The target was a bacterial transcriptional regulator of the LysR family.

Target sequence: MLDMNLLPLFLAVAEEDNFRAAADRLGVTRSAVSQGMRRLEDAFGTTLVTRTTRSVRLTEAGERLREALSQPLSDIATALRSGSG

Starting binder sequence: SDELKEVVKEFFENVAEEVEELAEKNSNTKDLAKIIKRVAKGLNRVINALDDIFGLTKKIKKFLKKMAKKFLKRVKKKIKKKSKN

All structures and changes in binding described here were predicted by computation, not observed in experiments.

The first step changed the binder's phenylalanine 11 to serine and arginine 38 to methionine. Phe11, in helix 1, had nestled among target Asn5, Leu7, Pro8, Leu73 and Ile76, while Arg38, in helix 2, had rested against target Ala79. The variant was a poorer predicted binder and was discarded. Met38 still reached Ala79, but Ser11 offered only a hydrogen bond to Asn5, probably inadequate compensation for a ring that had covered a largely nonpolar patch.

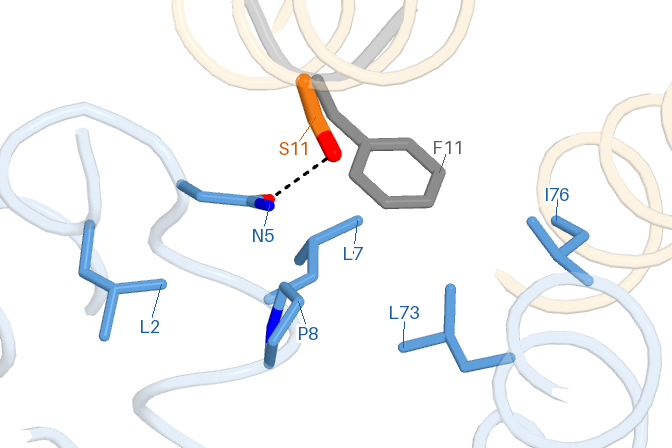
Phenylalanine 11 to serine near target Asn5, Leu7, Pro8, Leu73 and Ile76, with the old side chain gray, the new one orange and target residues blue. Here and below, any dashes link polar atoms that lie close in one sampled model; some don't hold up in repeat predictions, and the text doesn't count them.

The second step took phenylalanine 11 to tryptophan and arginine 45 to tyrosine. Arg45, in helix 2, had lain along target Gln71 and Pro72 and formed a salt bridge with Asp75. The design ranked about level with the parent sequence, which was retained. Trp11 preserved the phenylalanine's contacts, suggesting room for a larger ring, whereas Tyr45 kept only Pro72.

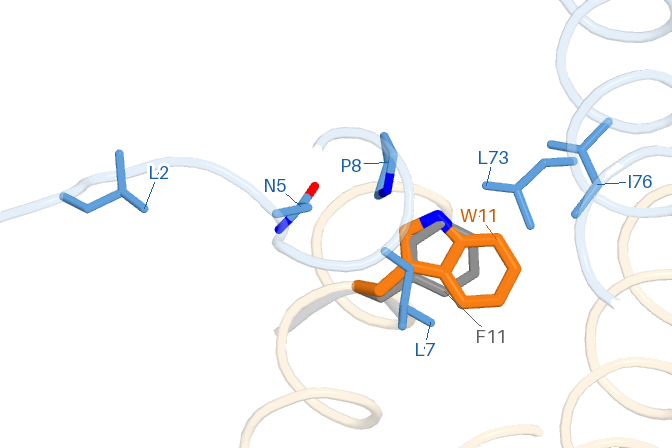
Phenylalanine 11 to tryptophan beside target Asn5, Leu7, Pro8, Leu73 and Ile76.

Next came glycine 42 to serine and valine 46 to isoleucine, both in the binder's helix 2. Gly42 had only grazed target Pro72 and Ile76, and Val46 had touched target Leu69 and Pro72. This pair ranked better and became the parent sequence. Ser42 settled against Pro72 and Ile76, while Ile46 kept the valine's partners. Each added a little volume, so closer packing was a plausible explanation, though their contributions were not separated.

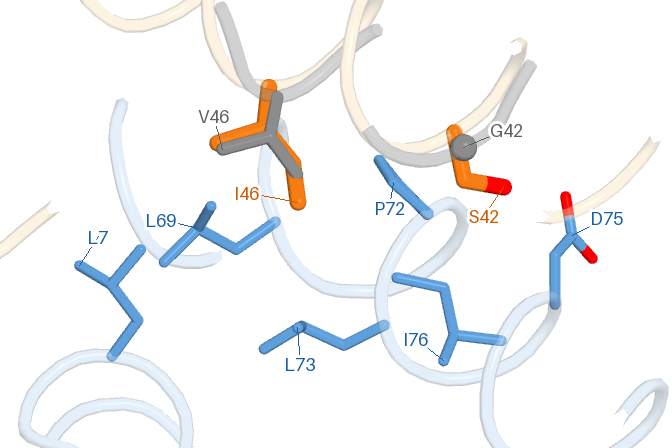
Valine 46 to isoleucine and glycine 42 to serine, with target Leu69, Pro72, Leu73 and Ile76.

The fourth step combined glutamate 6 to leucine with arginine 45 to tyrosine. Glu6 had no stable partner on the target, whereas Arg45 bridged to target Asp75. Predicted binding hardly moved, and neither substitution was kept. Leu6 brushed target Arg39, and Tyr45 again met only Pro72. The salt bridge thus appeared dispensable, at least with an aromatic ring in its place.

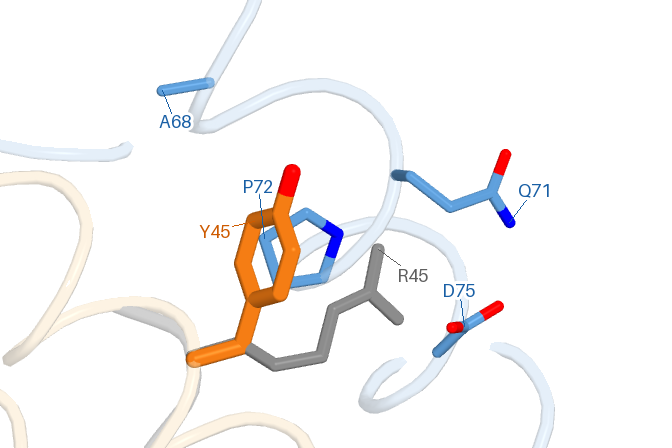
Arginine 45 to tyrosine near target Gln71, Pro72 and Asp75.

In the fifth step, phenylalanine 11 to alanine accompanied isoleucine 46 to valine. The ring had covered the patch around target Leu7, Pro8, Leu73 and Ile76, and Ile46 had met Leu69 and Pro72. The result was far inferior by the score and was dropped. Val46 retained both partners, but Ala11 was left with Leu7 and a backbone hydrogen bond to target Asn5. Uncovering the nonpolar patch was probably the main cost, although the reversion at position 46 may have added to it.

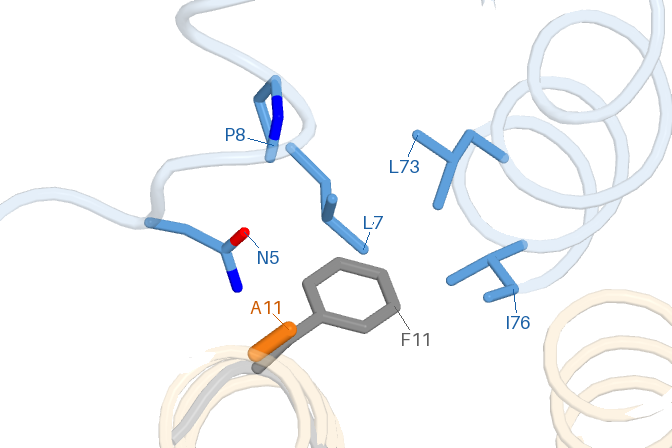
Phenylalanine 11 to alanine amid target Asn5, Leu7, Pro8, Leu73 and Ile76.

At the start of the binder's helix 1, the sixth step changed glutamate 3 to asparagine and leucine 4 to isoleucine. Glu3 had paired with target Arg39 and touched Ala43, while Leu4 had leaned on target Phe44. The ranking was essentially unchanged, so the parent sequence stayed. Asn3 and Ile4 maintained the contacts with Ala43 and Phe44, but Arg39 lost its salt bridges to position 3 and to the binder's Glu10. These charge pairs seemed to contribute little, as is common at interface edges exposed to water.

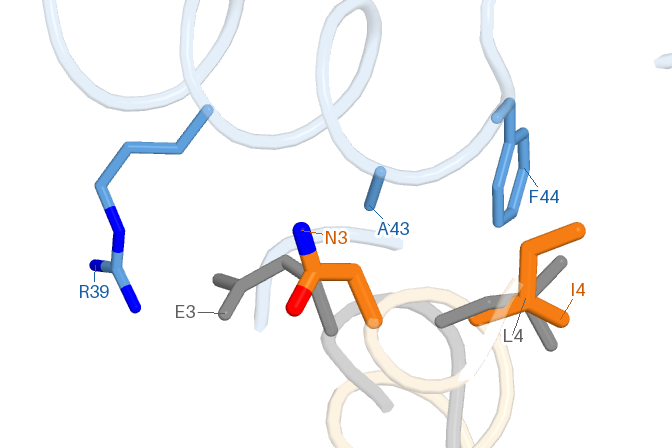
Glutamate 3 to asparagine and leucine 4 to isoleucine, with target Arg39, Ala43 and Phe44.

The seventh step paired isoleucine 46 to valine with phenylalanine 54 to tyrosine. Ile46 had adjoined target Leu69 and Pro72, and Phe54, at the end of helix 2, had sat among target Phe44, Thr46, Leu48 and Leu65. The combination was expected to hurt binding and was rejected. Val46 kept its neighbors. Tyr54 hydrogen-bonded to the backbone of target Ala61 but retained only Phe44 of the former partners, and the binder's Asp52 lost its hold on target Arg64. The hydroxyl may have displaced the ring, though the smaller Val46 could also have been responsible.

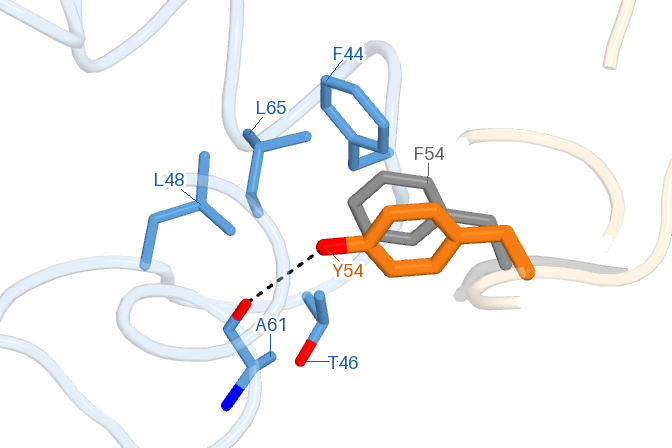
Phenylalanine 54 to tyrosine beside target Phe44, Thr46, Leu48, Ala61 and Leu65.

Arginine 38 to aspartate and phenylalanine 54 to asparagine followed, replacing the binder residues that lay against target Ala79 and the cluster around target Phe44, respectively. This design ranked worse and was set aside. Asp38 scarcely reached Ala79, and Asn54 touched only Phe44. Both replacements were short and polar, and so probably covered these nonpolar surfaces less well.

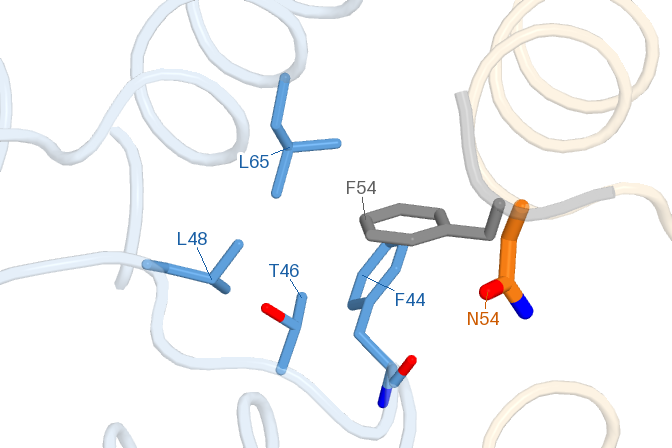
Phenylalanine 54 to asparagine with target Phe44, Thr46, Leu48 and Leu65.

The ninth step introduced glutamate 3 to arginine and alanine 49 to leucine. Glu3 had contacted target Arg39 and Ala43, while Ala49, in helix 2, had just skimmed target Ala68. The variant was neither superior nor inferior by the score, leaving the parent sequence in place. Arg3 formed a salt bridge with target Asp42 instead, and Leu49 rested on Ala68. Position 3 apparently tolerated either charge, and the added bulk at 49 brought no evident benefit.

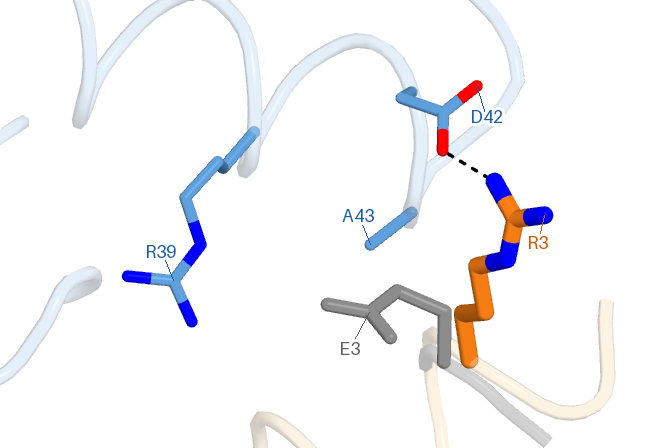
Glutamate 3 to arginine near target Arg39, Asp42 and Ala43.

The tenth step changed arginine 45 to leucine and aspartate 52 to tyrosine. Arg45 had engaged target Gln71, Pro72 and Asp75, and Asp52 had held target Arg64 through a salt bridge and a backbone hydrogen bond. Together they gave a poorer predicted binder, which was not pursued. Leu45 touched only Pro72, and Tyr52 found no lasting partner. Since tyrosine at 45 had shed the same contacts without evident penalty, position 52 was the likelier cause, although leucine might have been a less suitable replacement.

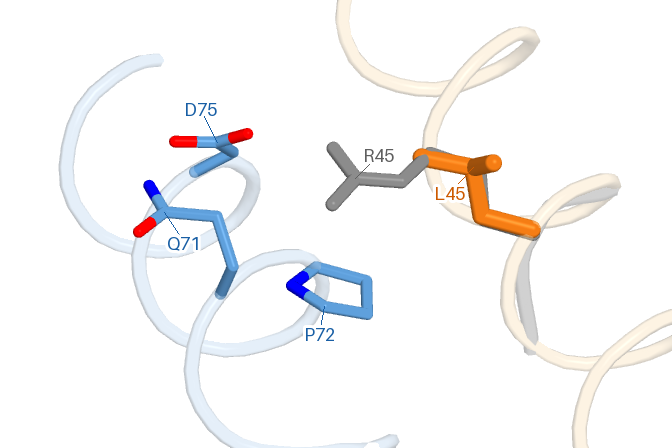
Arginine 45 to leucine beside target Gln71, Pro72 and Asp75.

The eleventh step joined glutamate 6 to arginine with phenylalanine 54 to asparagine. Glu6 had stood clear of the target, while Phe54 had occupied the site formed by target Phe44, Thr46, Leu48 and Leu65. The pair ranked worse and was abandoned. Arg6 also stayed clear, Asn54 again kept only Phe44, and the binder's Asp52 disengaged from target Arg64. With position 6 making no steady contact, loss of the ring was the most probable explanation.

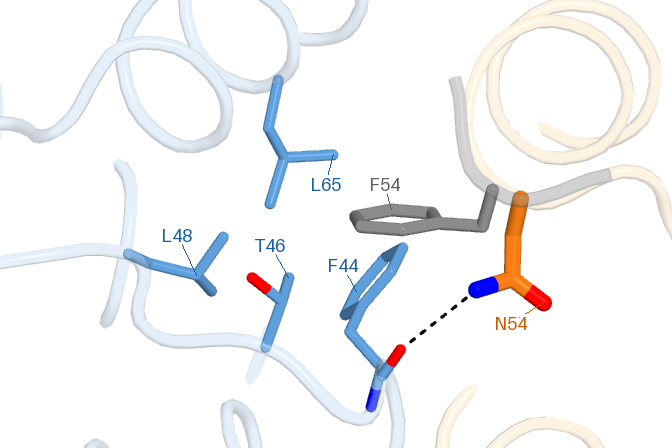
Phenylalanine 54 to asparagine among target Phe44, Thr46, Leu48 and Leu65.

Within the binder's helix 2, the twelfth step changed leucine 43 to phenylalanine and alanine 49 to glycine. These residues had made only glancing contact with target Ile76 and Ala68, respectively. The new design was a better predicted binder and took over as the parent sequence. Phe43 pressed against Ile76, while Gly49 remained marginal. Elsewhere, the binder's Ser42 gained a hydrogen bond to the backbone of target Pro72, Ile46 reached target Leu73 and Val7 reached target Phe44, although Phe54 lost target Leu65. The larger ring probably filled a gap, but glycine may also have let the helix settle differently.

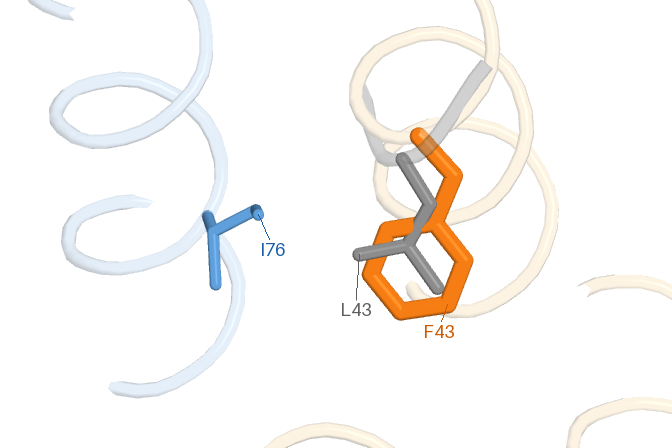
Leucine 43 to phenylalanine next to target Ile76.

The thirteenth step made the substitutions threonine 29 to isoleucine, in helix 2, and lysine 81 to glutamate, in helix 3. Neither binder residue had consistently touched the target. The ranking held steady, and the parent sequence was kept. The replacements likewise stayed out of the interface, which presumably explained their lack of effect.

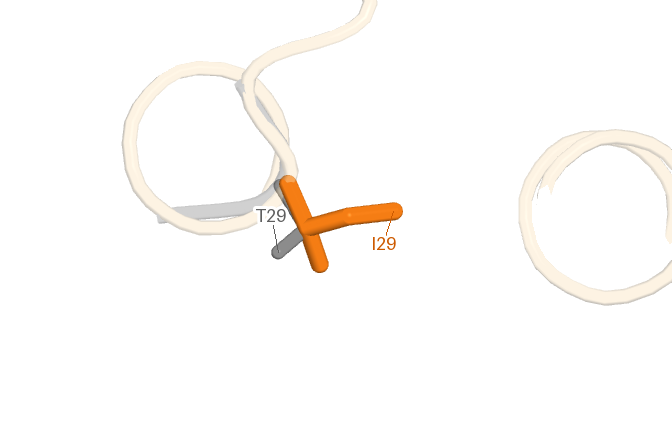
Threonine 29 to isoleucine, with no target residue near enough to be drawn.

Asparagine 14 to serine was then combined with leucine 50 to valine. The binder's Asn14 had lightly touched target Asn5, and Leu50 had lain against target Phe44. The changes were expected neither to help nor to hurt, and were not adopted. Ser14 hydrogen-bonded to Asn5, whereas Val50 made only faint contact with target Phe44 and Leu65. A small gain may have offset a small loss, or both may have been unimportant.

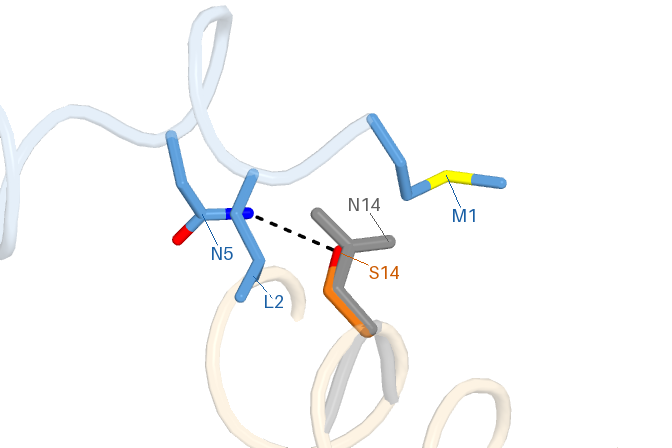
Asparagine 14 to serine near target Met1, Leu2 and Asn5.

The fifteenth step changed leucine 22 to isoleucine and isoleucine 53 to valine. Leu22, in helix 1, had covered target Leu80, Gly83 and Ser84, and Ile53, in helix 2, had met target Arg64 and Leu65. The variant scored on a par with the parent sequence and did not replace it. Ile22 gave up Ser84 and Val53 gave up Leu65, which the binder's Phe54 regained. Both positions seemed to tolerate conservative aliphatic exchanges.

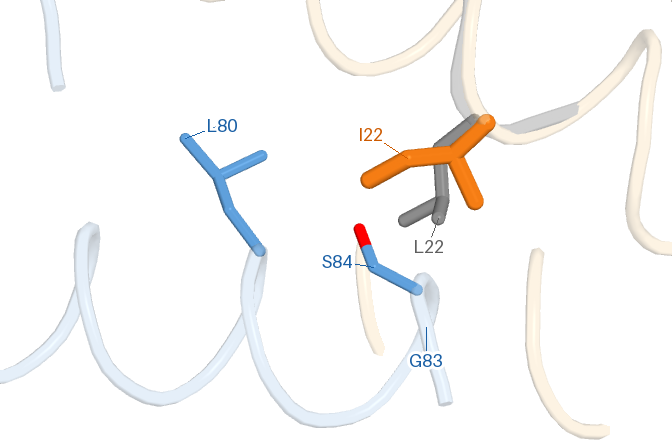
Leucine 22 to isoleucine with target Leu80, Gly83 and Ser84.

The sixteenth step changed leucine 4 to alanine and valine 7 to histidine. Both binder residues had touched target Phe44, and Val7 had also met target Leu6. The design was inferior by the score and was discarded. Ala4 contacted target Ala43 and Phe44, while His7 kept only Leu6. A smaller side chain and a more polar one probably shielded Phe44 less effectively, though either could have dominated.

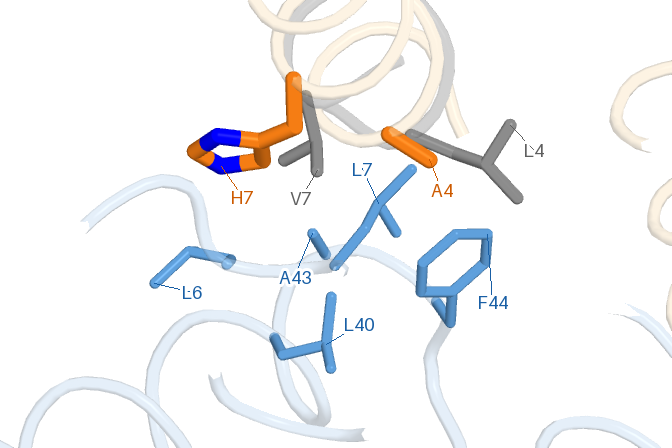
Valine 7 to histidine and leucine 4 to alanine, with target Leu6, Leu7, Leu40, Ala43 and Phe44.

The best design overall came from the twelfth step and ranked better than the start, with a confidently predicted interface. It carried glycine 42 to serine, leucine 43 to phenylalanine, valine 46 to isoleucine and alanine 49 to glycine.

Final binder sequence: SDELKEVVKEFFENVAEEVEELAEKNSNTKDLAKIIKRVAKSFNRIINGLDDIFGLTKKIKKFLKKMAKKFLKRVKKKIKKKSKN

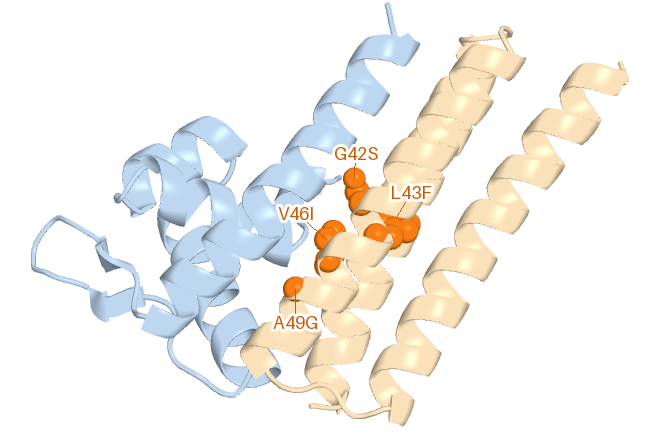
The final complex, with the target pale blue, the binder pale orange and side chains that differ from the start as orange spheres.

The predictions favored a binder that covered the target's nonpolar surface closely with helices 1 and 2. They called for a large aromatic residue at binder position 11, facing target Leu7, Pro8, Leu73 and Ile76, and for phenylalanine at 54 with aliphatic residues at 4 and 7 around target Phe44. Along target Leu69, Pro72, Leu73 and Ile76, they preferred the binder's Ser42, Phe43 and Ile46, accompanied by Gly49, although these gains came only in pairs. The binder's Asp52 appeared worth keeping opposite target Arg64, whereas salt bridges to target Arg39 and Asp75 seemed replaceable. The changes to avoid were small or polar side chains at 11 and 54, and probably tyrosine at 54, since new hydrogen bonds at those sites did not rescue designs that had lost nonpolar contact.